Recognition of an Aspergillus cyanovirin-N domain by a nanobody

A protein surface that interleaves aromatic rings with polar groups poses a double problem: a partner must cover the rings while replacing the hydrogen bonds that their neighbours would otherwise make with water. The site considered here, on a cyanovirin-N domain-containing protein from Aspergillus, was of this kind, with a tyrosine among the polar side chains of its strands and a phenylalanine and a proline in the adjoining loops. The binder was a 120-residue nanobody. All structures and binding outcomes below came from computation, not experiment.

Target sequence, possibly one domain of the full protein: MAWHMSSRQIPGQPWIYNSFGHTHLQAQCLDEDGQWQNSDIDLDNVIGEERVVPLDELVWGDQNFTAESKSVNFAFEQTPAQPILRATFFDNNSAPKNTAERIANVDGHLVFRIAKGVET

Starting nanobody: QVQLQESGGGLVQAGGSLRLSCAASGSSLNLYSFGWYRQAPGKEREQVAGITPVGNPNYADSVKGRFTISRDNDTVYLQMNSLKPEDTAVYYCAALSIFVEYYSEEDLYWGQGTQVTVSS

Predicted structure:
Amino acid sequence: MAWHMSSRQIPGQPWIYNSFGHTHLQAQCLDEDGQWQNSDIDLDNVIGEERVVPLDELVWGDQNFTAESKSVNFAFEQTPAQPILRATFFDNNSAPKNTAERIANVDGHLVFRIAKGVET
Amino acid sequence: QVQLQESGGGLVQAGGSLRLSCAASGSSLNLYSFGWYRQAPGKEREQVAGITPVGNPNYADSVKGRFTISRDNDTVYLQMNSLKPEDTAVYYCAALSIFVEYYSEEDLYWGQGTQVTVSS
């Protein structure tokens, strides 16, 4: 199950923030005991920028996408709502990444899944 | 507002160790990431390490395995082991609010700096 299905925004705090050139995703995540745990994950350890003709992309399993970006944003988009990361690169192209694809909540912790999960 | 004061710099022989401290003051310090930067004579300032509000560290490749960043309430530390002459620089503590939407070094709060000199 994707992280957003069992997580909520930390009260009064943003979904993403920058820590010295690294973009972090943060949330309160429900643990196995039914308690809300604050957690963050460094997205620059698991997402990179890849130059692809005609447009640059964000890619899983790579790193340091924030260094290639002039801005990074996060919002819930689409119906049903999906947790979308958006980077605007220095060439003014933008790319999305649906964090639900590879970020999960495991016992109150945001984690990167190497293999795609089919069900919880 | 955040004020930062570094201490612990000095002269040390190559292979030695040094522990830098950064005393932070201000309100809501738990809503800040902290980091260490350094600037050697004639070089651009570079990030050395960062640490998030929940304590997740990151490091520049040049110091991985030798330096450790940590934080304890209002104090940020940089433990520097196996020092080399190329680590000689002024070291600056820096702080970044998690509410900054677009990262820029202009958004950082800076300390005064502390000199580290590593002799061969």
């Amino acid at each position: 199950m994707a992280w957003h299905m069992s997580s909520r925004q930390i009260p009064g705090q943003p979904w993403i923030y920058n820590s010295f050139g690294h973009t972090h995703l943060q949330a309160q995540c429900l643990d196995e005991d039914g308690q809300w745990q604050n957690s963050d994950i460094d997205l620059d350890n698991v997402i990179g920028e890849e130059r692809v003709v005609p447009l640059d992309e964000l890619v899983w399993g790579d790193q340091n996408f924030t260094a290639e970006s002039k801005s990074v944003n996060f919002a819930f988009e689409q119906t049903p709502a999906q947790p979308i990361l958006r980077a605007t690169f220095f060439d003014n192209n933008s790319a999305p990444k649906n964090t639900a694809e590879r970020i999960a909540n495991v016992d109150g912790h945001l984690v990167f899944r190497i293999a795609k999960g089919v069900e919880t | 507002q955040v004020q930062l004061q570094e201490s612990g710099g000095g002269l040390v022989q190559a292979g030695g160790s040094l522990r830098l401290s950064c005393a932070a003051s201000g309100s809501s310090l738990n809503l800040y990431s902290f980091g260490w930067y350094r600037q050697a004579p004639g070089k651009e300032r570079e990030q050395v390490a960062g640490i998030t509000p929940v304590g997740n560290p990151n490091y520049a490749d040049s110091v991985k395995g030798r330096f450790t960043i940590s934080r304890d309430n209002d104090t940020v530390y940089l433990q520097m082991n196996s020092l080399k002459p190329e680590d000689t620089a002024v070291y600056y503590c820096a702080a970044l609010s998690i509410f900054v939407e677009y990262y820029s070094e202009e958004d950082l709060y800076w300390g005064q700096g502390t000199q580290v000199t590593v002799s061969s």

Residues are numbered sequentially along each chain, without an antibody numbering scheme. In the starting model, the nanobody's S33, Y37, L96, Y103 and L108 gathered around target F20, while its L31, I98 and F99 lay along the stretch from target G12 to Y17. Binder S33 and N56 formed hydrogen bonds with target S19 and D40, respectively. Each variant was made from, and compared with, the incumbent, the best design up to that point.

The variant T52L/I98V was predicted to bind far worse than the starting design. Binder T52, in CDR2, had rested against target Y17 and H24, and I98, in CDR3, against target Q13, P14 and Y17. No reliable complex emerged afterwards. Leucine added bulk and removed a hydroxyl, while valine shortened a nonpolar contact, so either mutation could have disturbed the fit around Y17.

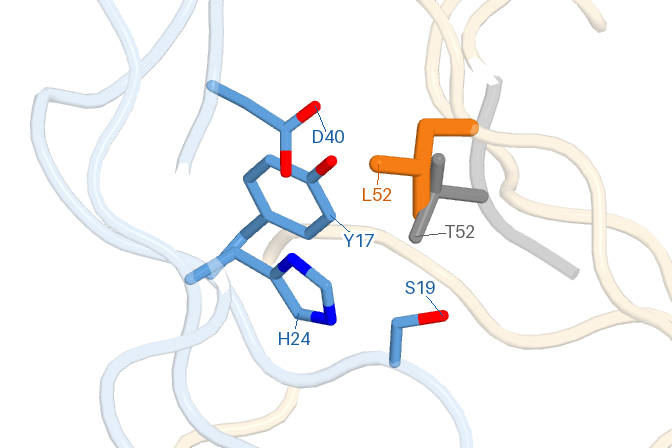
T52L near target Y17, S19, H24 and D40, with the old side chain in gray, the new one in orange and target residues in blue. Throughout, dashed lines are the polar contacts of just the one model drawn; only those that persist from model to model count as bonds in the text.

I51N/T52V also came out far behind in the prediction, with no dependable binding arrangement. Binder I51 had made no lasting contact with the target, but this position usually faces the nanobody's core, where asparagine would be poorly accommodated. Valine kept the shape of T52 beside target Y17 and H24 while removing its hydroxyl. The two effects could not be separated.

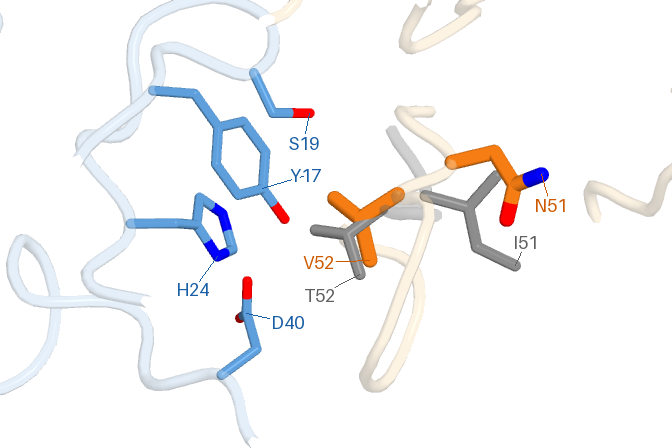
I51N/T52V, with target Y17, S19, H24 and D40.

The single mutation L31W was expected to reduce affinity sharply. The leucine, in CDR1, had leaned on target Q13, and with tryptophan in its place the nanobody could not be positioned with confidence. A large, rigid indole probably needed more room than this edge of the site offered.

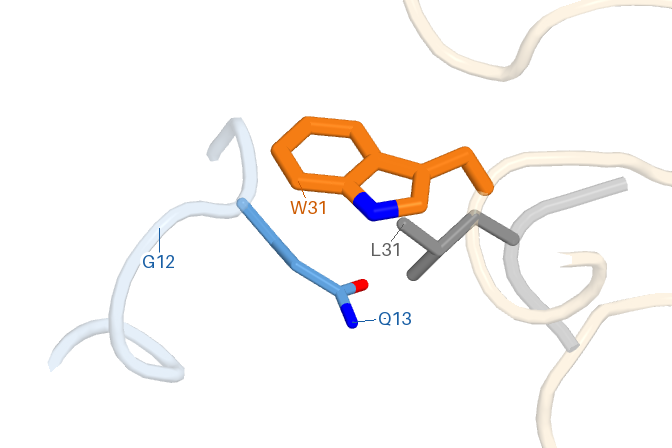
L31W beside target G12 and Q13.

F99S brought a large predicted loss. The CDR3 phenylalanine had covered target G12, Q13 and P14, and the serine variant gave no trustworthy complex. Aromatic rings stack well against proline and flat stretches of backbone, and a small polar side chain presumably could not replace that surface.

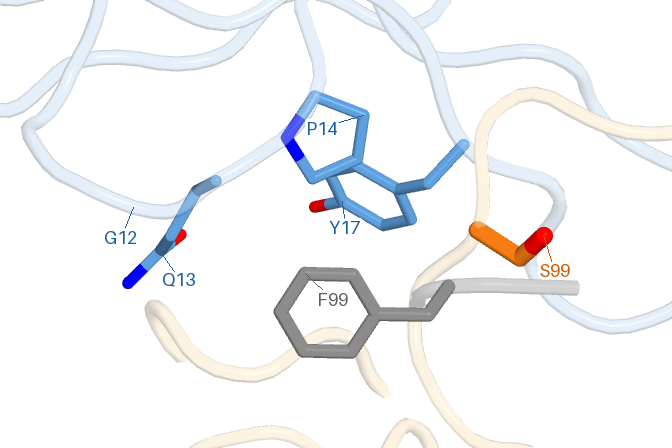
F99S laid onto the earlier design's pose, with target G12, Q13, P14 and Y17.

S33G/N56D was predicted to diminish binding greatly. Binder S33, in CDR1, had hydrogen-bonded to target S19 and touched F20, while N56, in CDR2, had hydrogen-bonded to target D40. The new binding geometry was uncertain. Glycine removed the hydroxyl, and aspartate replaced a hydrogen-bond donor with a negative charge facing another, so both mutations were plausible causes.

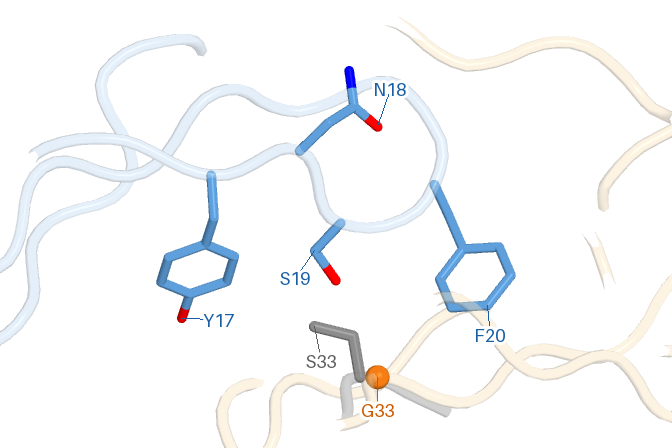
S33G, with target Y17, N18, S19 and F20.

Y102D was predicted to bind better and became the incumbent. The CDR3 tyrosine had rested on target S71, outside the main site, whereas the aspartate only grazed target K70. Elsewhere, binder L96 gained contact with target S19, and Y103 with target G21. Attraction to the lysine may have helped, although so marginal a contact left room for another reading: removing the ring let CDR3 settle more closely around F20.

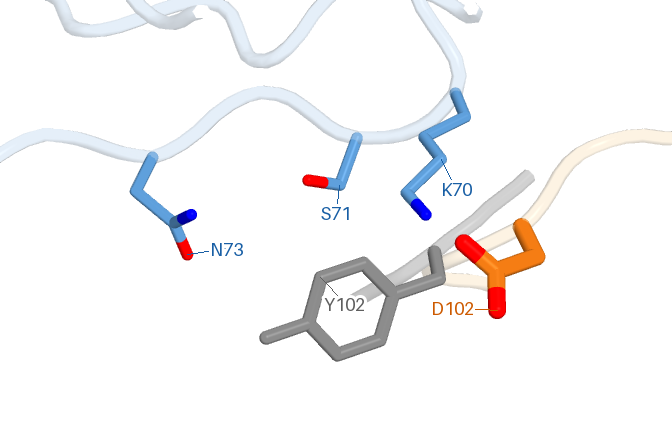
Y102D near target K70, S71 and N73.

Made on this new background, S33Y/P53V fell far behind in the prediction and yielded no credible complex. Binder S33 had retained its hydrogen bond to target S19, and P53, in CDR2, had lain against target Y17. Tyrosine probably crowded the space beside S19 and F20, while valine gave up the backbone restraint of proline.

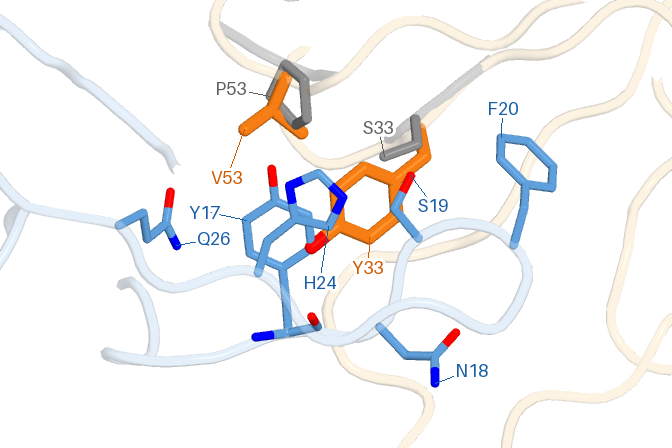
S33Y/P53V laid onto the earlier design's pose, with target Y17, S19, F20 and H24.

For T52I/Y103L, the prediction was a steep drop in affinity. In the incumbent's model, binder T52 now hydrogen-bonded to target D40, and Y103, in CDR3, spread across target N18, F20 and G21. The variant could not be placed reliably. Isoleucine had no hydroxyl to offer the carboxylate, and leucine lacked the broad face of tyrosine, so both ends of the interface may have suffered.

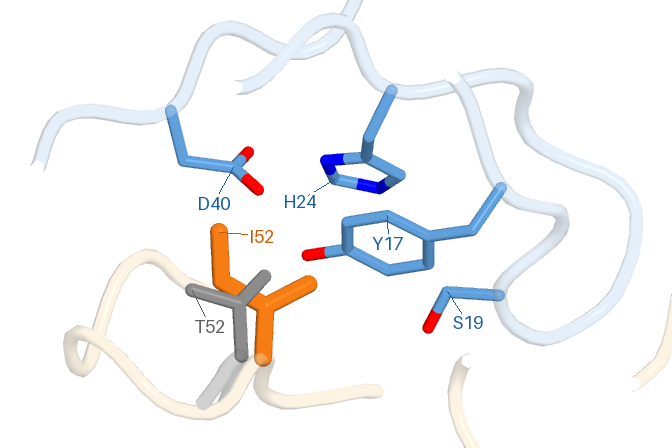
T52I, with target Y17, S19, H24 and D40.

G35V/T52W was likewise predicted to bind much worse, leaving the arrangement of the partners unresolved. Binder G35, in CDR1, had only brushed target F20, and its lack of a side chain may have left room for that ring. Valine could have intruded there, just as tryptophan could have overfilled the space where T52 had bonded to target D40.

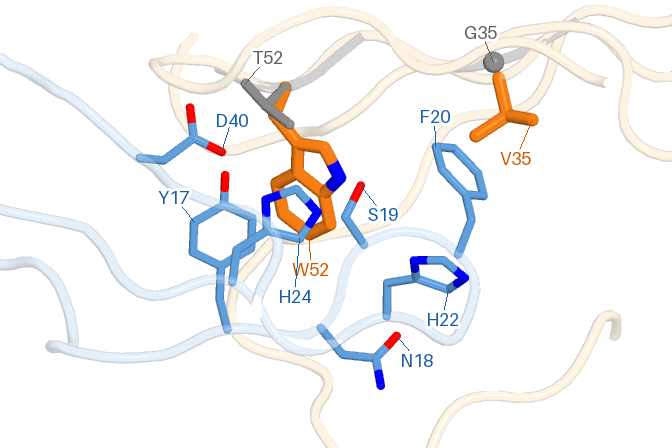
G35V/T52W laid onto the earlier design's pose, with target Y17, S19, F20, H24 and D40.

S28I came out behind in the prediction. Neither serine nor isoleucine at this CDR1 position made a persistent contact with the target. Binder T52 gained contact with target Y17, while L96 lost its contact with target S19. These distant changes did not clearly explain the result.

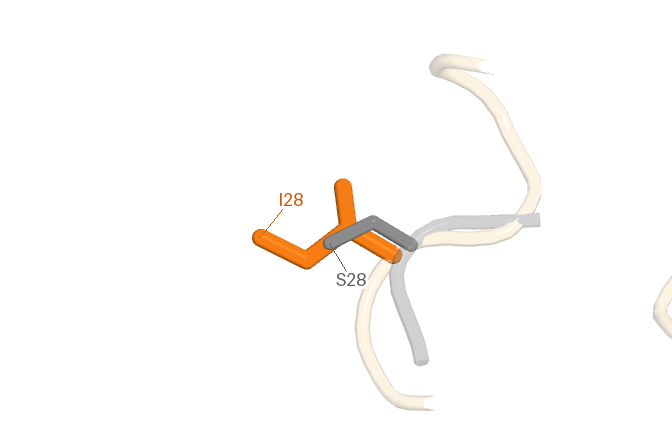
S28I, with no target residue close enough to be drawn.

N30S/L96Q was expected to enhance affinity and replaced the incumbent, joining Y102D. Position 30, in CDR1, had no stable target contact before or after. In CDR3, L96 had simply lain against target S19 and F20. Glutamine kept those contacts and added hydrogen bonds to the backbone of target N18 and F20 and to the N18 side chain. Its amide, both donor and acceptor, seemed well matched to the polar groups beside the ring. This made L96Q the likelier source of the predicted gain, although it was not tested alone.

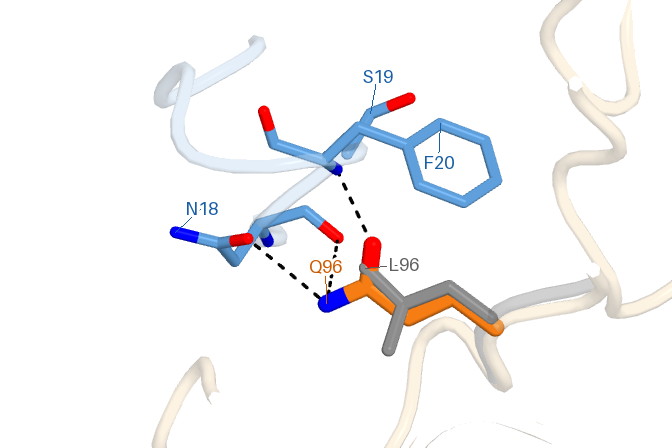
L96Q, with target N18, S19 and F20.

S28I/P57A left predicted binding about the same, and the incumbent was retained. Neither binder position, the one in CDR1 or the other in CDR2, engaged the target steadily before or after mutation. Binder A94 came into contact with target F20 and V54 lost contact with target S39, adjustments that had no evident net effect.

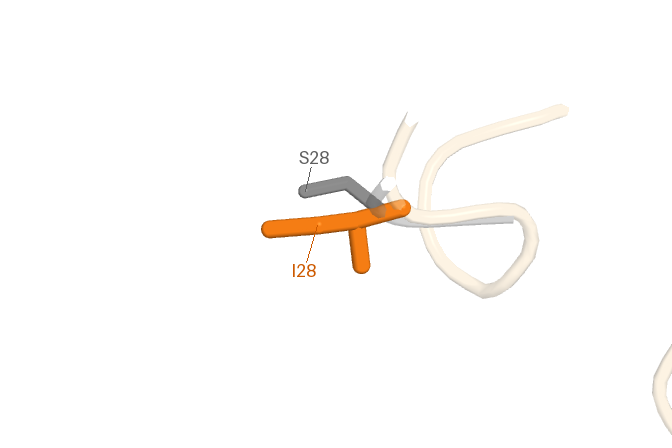
S28I, without any target residue near enough to show.

S33T/T52G was predicted to diminish binding. Threonine at 33 touched target S19 and F20 but lacked the serine's hydrogen bond to S19, while glycine at 52 gave up the bond to target D40 and only skimmed Y17. The nanobody shifted. Its N58 formed hydrogen bonds with the side chain and backbone of target S19 and touched H22, but Q96 lost its bonds to the backbone of N18 and F20 and its contact with S19. The new interactions apparently did not repay the loss of the old ones.

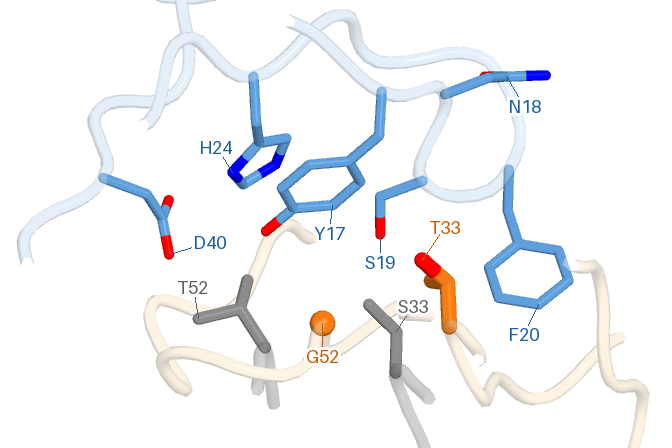
S33T/T52G, with target Y17, S19, F20 and D40.

A large predicted loss followed F34P/F99W, for which no convincing complex was obtained. Binder F34, in CDR1, had scarcely reached target F20, and F99 had rested on target P14. Proline may have disrupted the strand that carries S33, and tryptophan, though still aromatic, may have been too large for the contact with P14. The pair did not establish whether another ring could serve at 99.

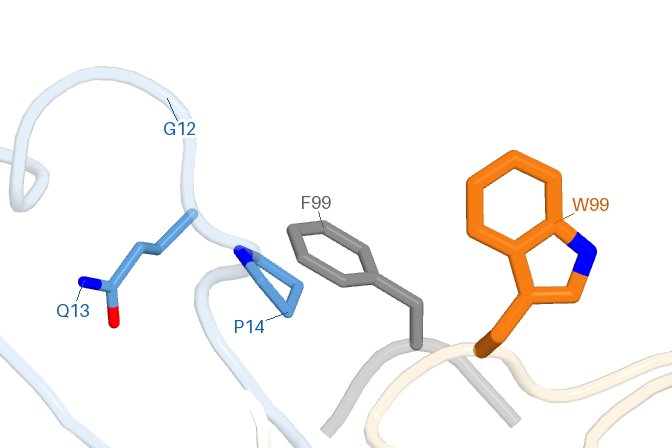
F99W laid onto the earlier design's pose, with target G12, Q13 and P14.

T52D/Y103R was expected to reduce affinity greatly, and its position on the target was uncertain. Aspartate put a negative charge where binder T52 had hydrogen-bonded to target D40, inviting repulsion. Arginine substituted a flexible cation for the ring that had covered target N18, F20 and G21, none of which offered an opposite charge.

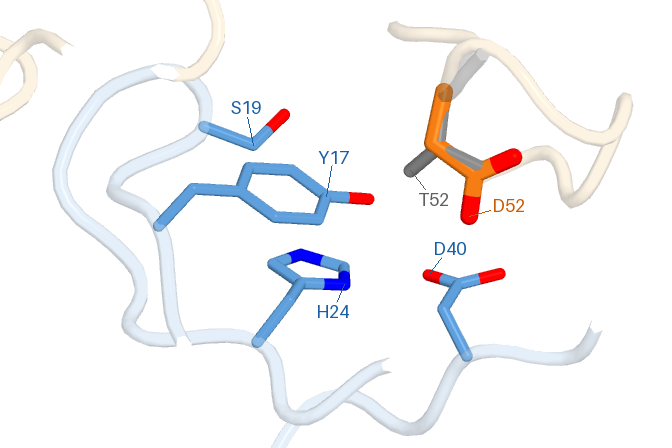
T52D laid onto the earlier design's pose, with target Y17, S19, H24 and D40.

S33N/Y103R, too, was predicted to bind far worse, again without a well-defined complex. Asparagine could still form hydrogen bonds, but its longer reach may not have suited the spacing between binder S33 and target S19. The recurrence of Y103R cast suspicion on the loss of the ring beside target F20, though each time another contact residue had changed with it.

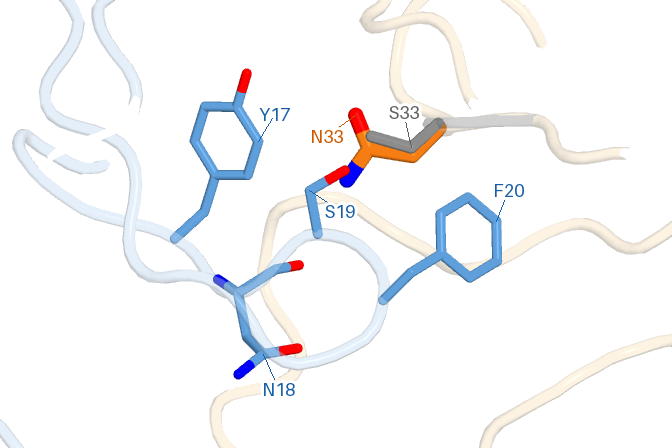
S33N laid onto the earlier design's pose, with target Y17, N18, S19 and F20.

I98V/F99L came out far behind the incumbent in the prediction. Binder I98 had spanned target Q13, P14 and Y17, whereas valine reached only Y17. Leucine at 99 kept just a glancing contact with P14, on which the phenylalanine had rested. Both replacements were hydrophobic, which suggested that this loop required sufficient reach and the right shape as well as nonpolar character.

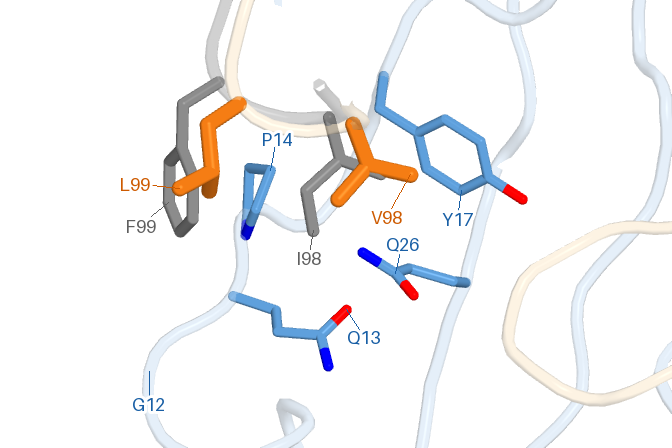
I98V/F99L, with target Q13, P14 and Y17.

Q96E alone was predicted to diminish binding severely. Glutamate kept the contact with target F20 and the hydrogen bond to its backbone, but lost the bonds to the backbone and side chain of target N18, along with the contact with S19. The two side chains are almost the same size, so the likely explanation was chemical: a carboxylate cannot donate hydrogen bonds as an amide does, and it is costlier to remove from water.

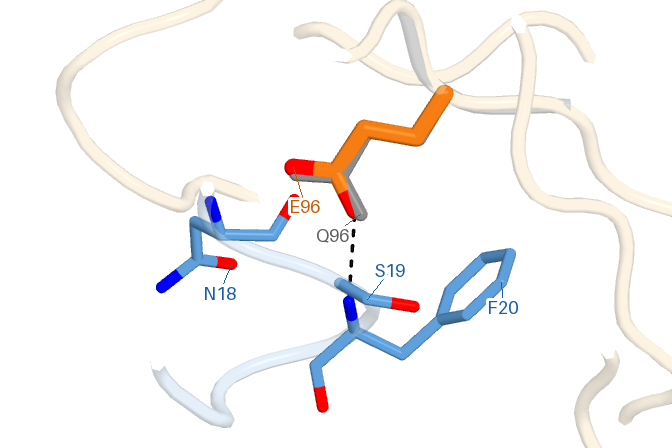
Q96E, with target N18, S19 and F20.

S28I, tried alone on the incumbent containing Q96, made no appreciable difference to predicted affinity and was not adopted. Binder position 28 again had no steady contact with the target. The earlier predicted loss from this mutation therefore did not recur, and the contacts gave no clear reason for the difference.

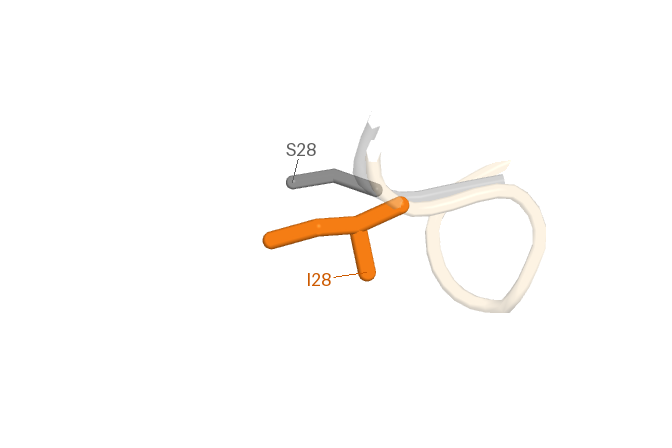
S28I, with no target residue in drawing range.

The best design overall carried N30S/L96Q/Y102D. It was predicted to bind far better than the starting nanobody, with moderate confidence in the modelled interface.

Final nanobody: QVQLQESGGGLVQAGGSLRLSCAASGSSLSLYSFGWYRQAPGKEREQVAGITPVGNPNYADSVKGRFTISRDNDTVYLQMNSLKPEDTAVYYCAAQSIFVEDYSEEDLYWGQGTQVTVSS

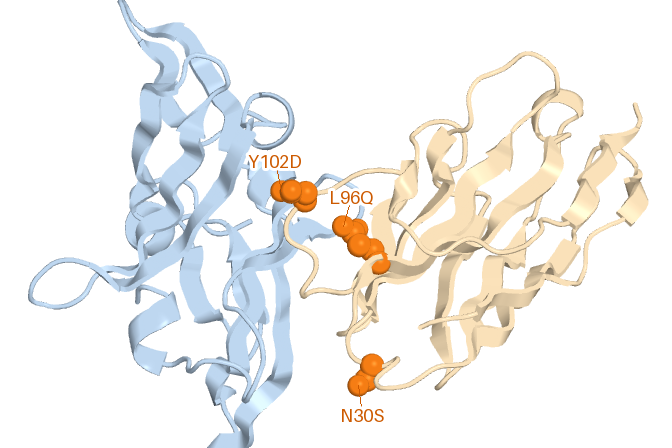
The whole final complex, with the target in pale blue, the binder in pale orange and the side chains that differ from the start as orange spheres.

For this target, the predictions favored a binder that surrounded F20 while satisfying the polar groups next to it. Binder Y37, Y103 and L108 supplied the nonpolar cover, S33 offered a small hydroxyl to target S19, and Q96 bonded to N18 and the nearby backbone, where a neutral amide was strongly preferred to a carboxylate. On one flank, target Q13, P14 and Y17 were best served by L31, P53, I98 and the ring of F99. On the other, target D40 was met by the neutral hydrogen-bonding side chains of T52 and N56, with V54 alongside. At the periphery, aspartate was preferred to tyrosine at binder position 102, near target K70.

The predictions argued most directly against tryptophan at binder position 31, serine at 99 and glutamate at 96, and against shrinking 98 and 99 together. They also favored keeping S33, T52 and Y103 and avoiding acidic residues opposite target D40, although that evidence came entirely from paired mutations. Changes at binder positions 28 and 57, which had no steady contact with the target, brought no predicted benefit.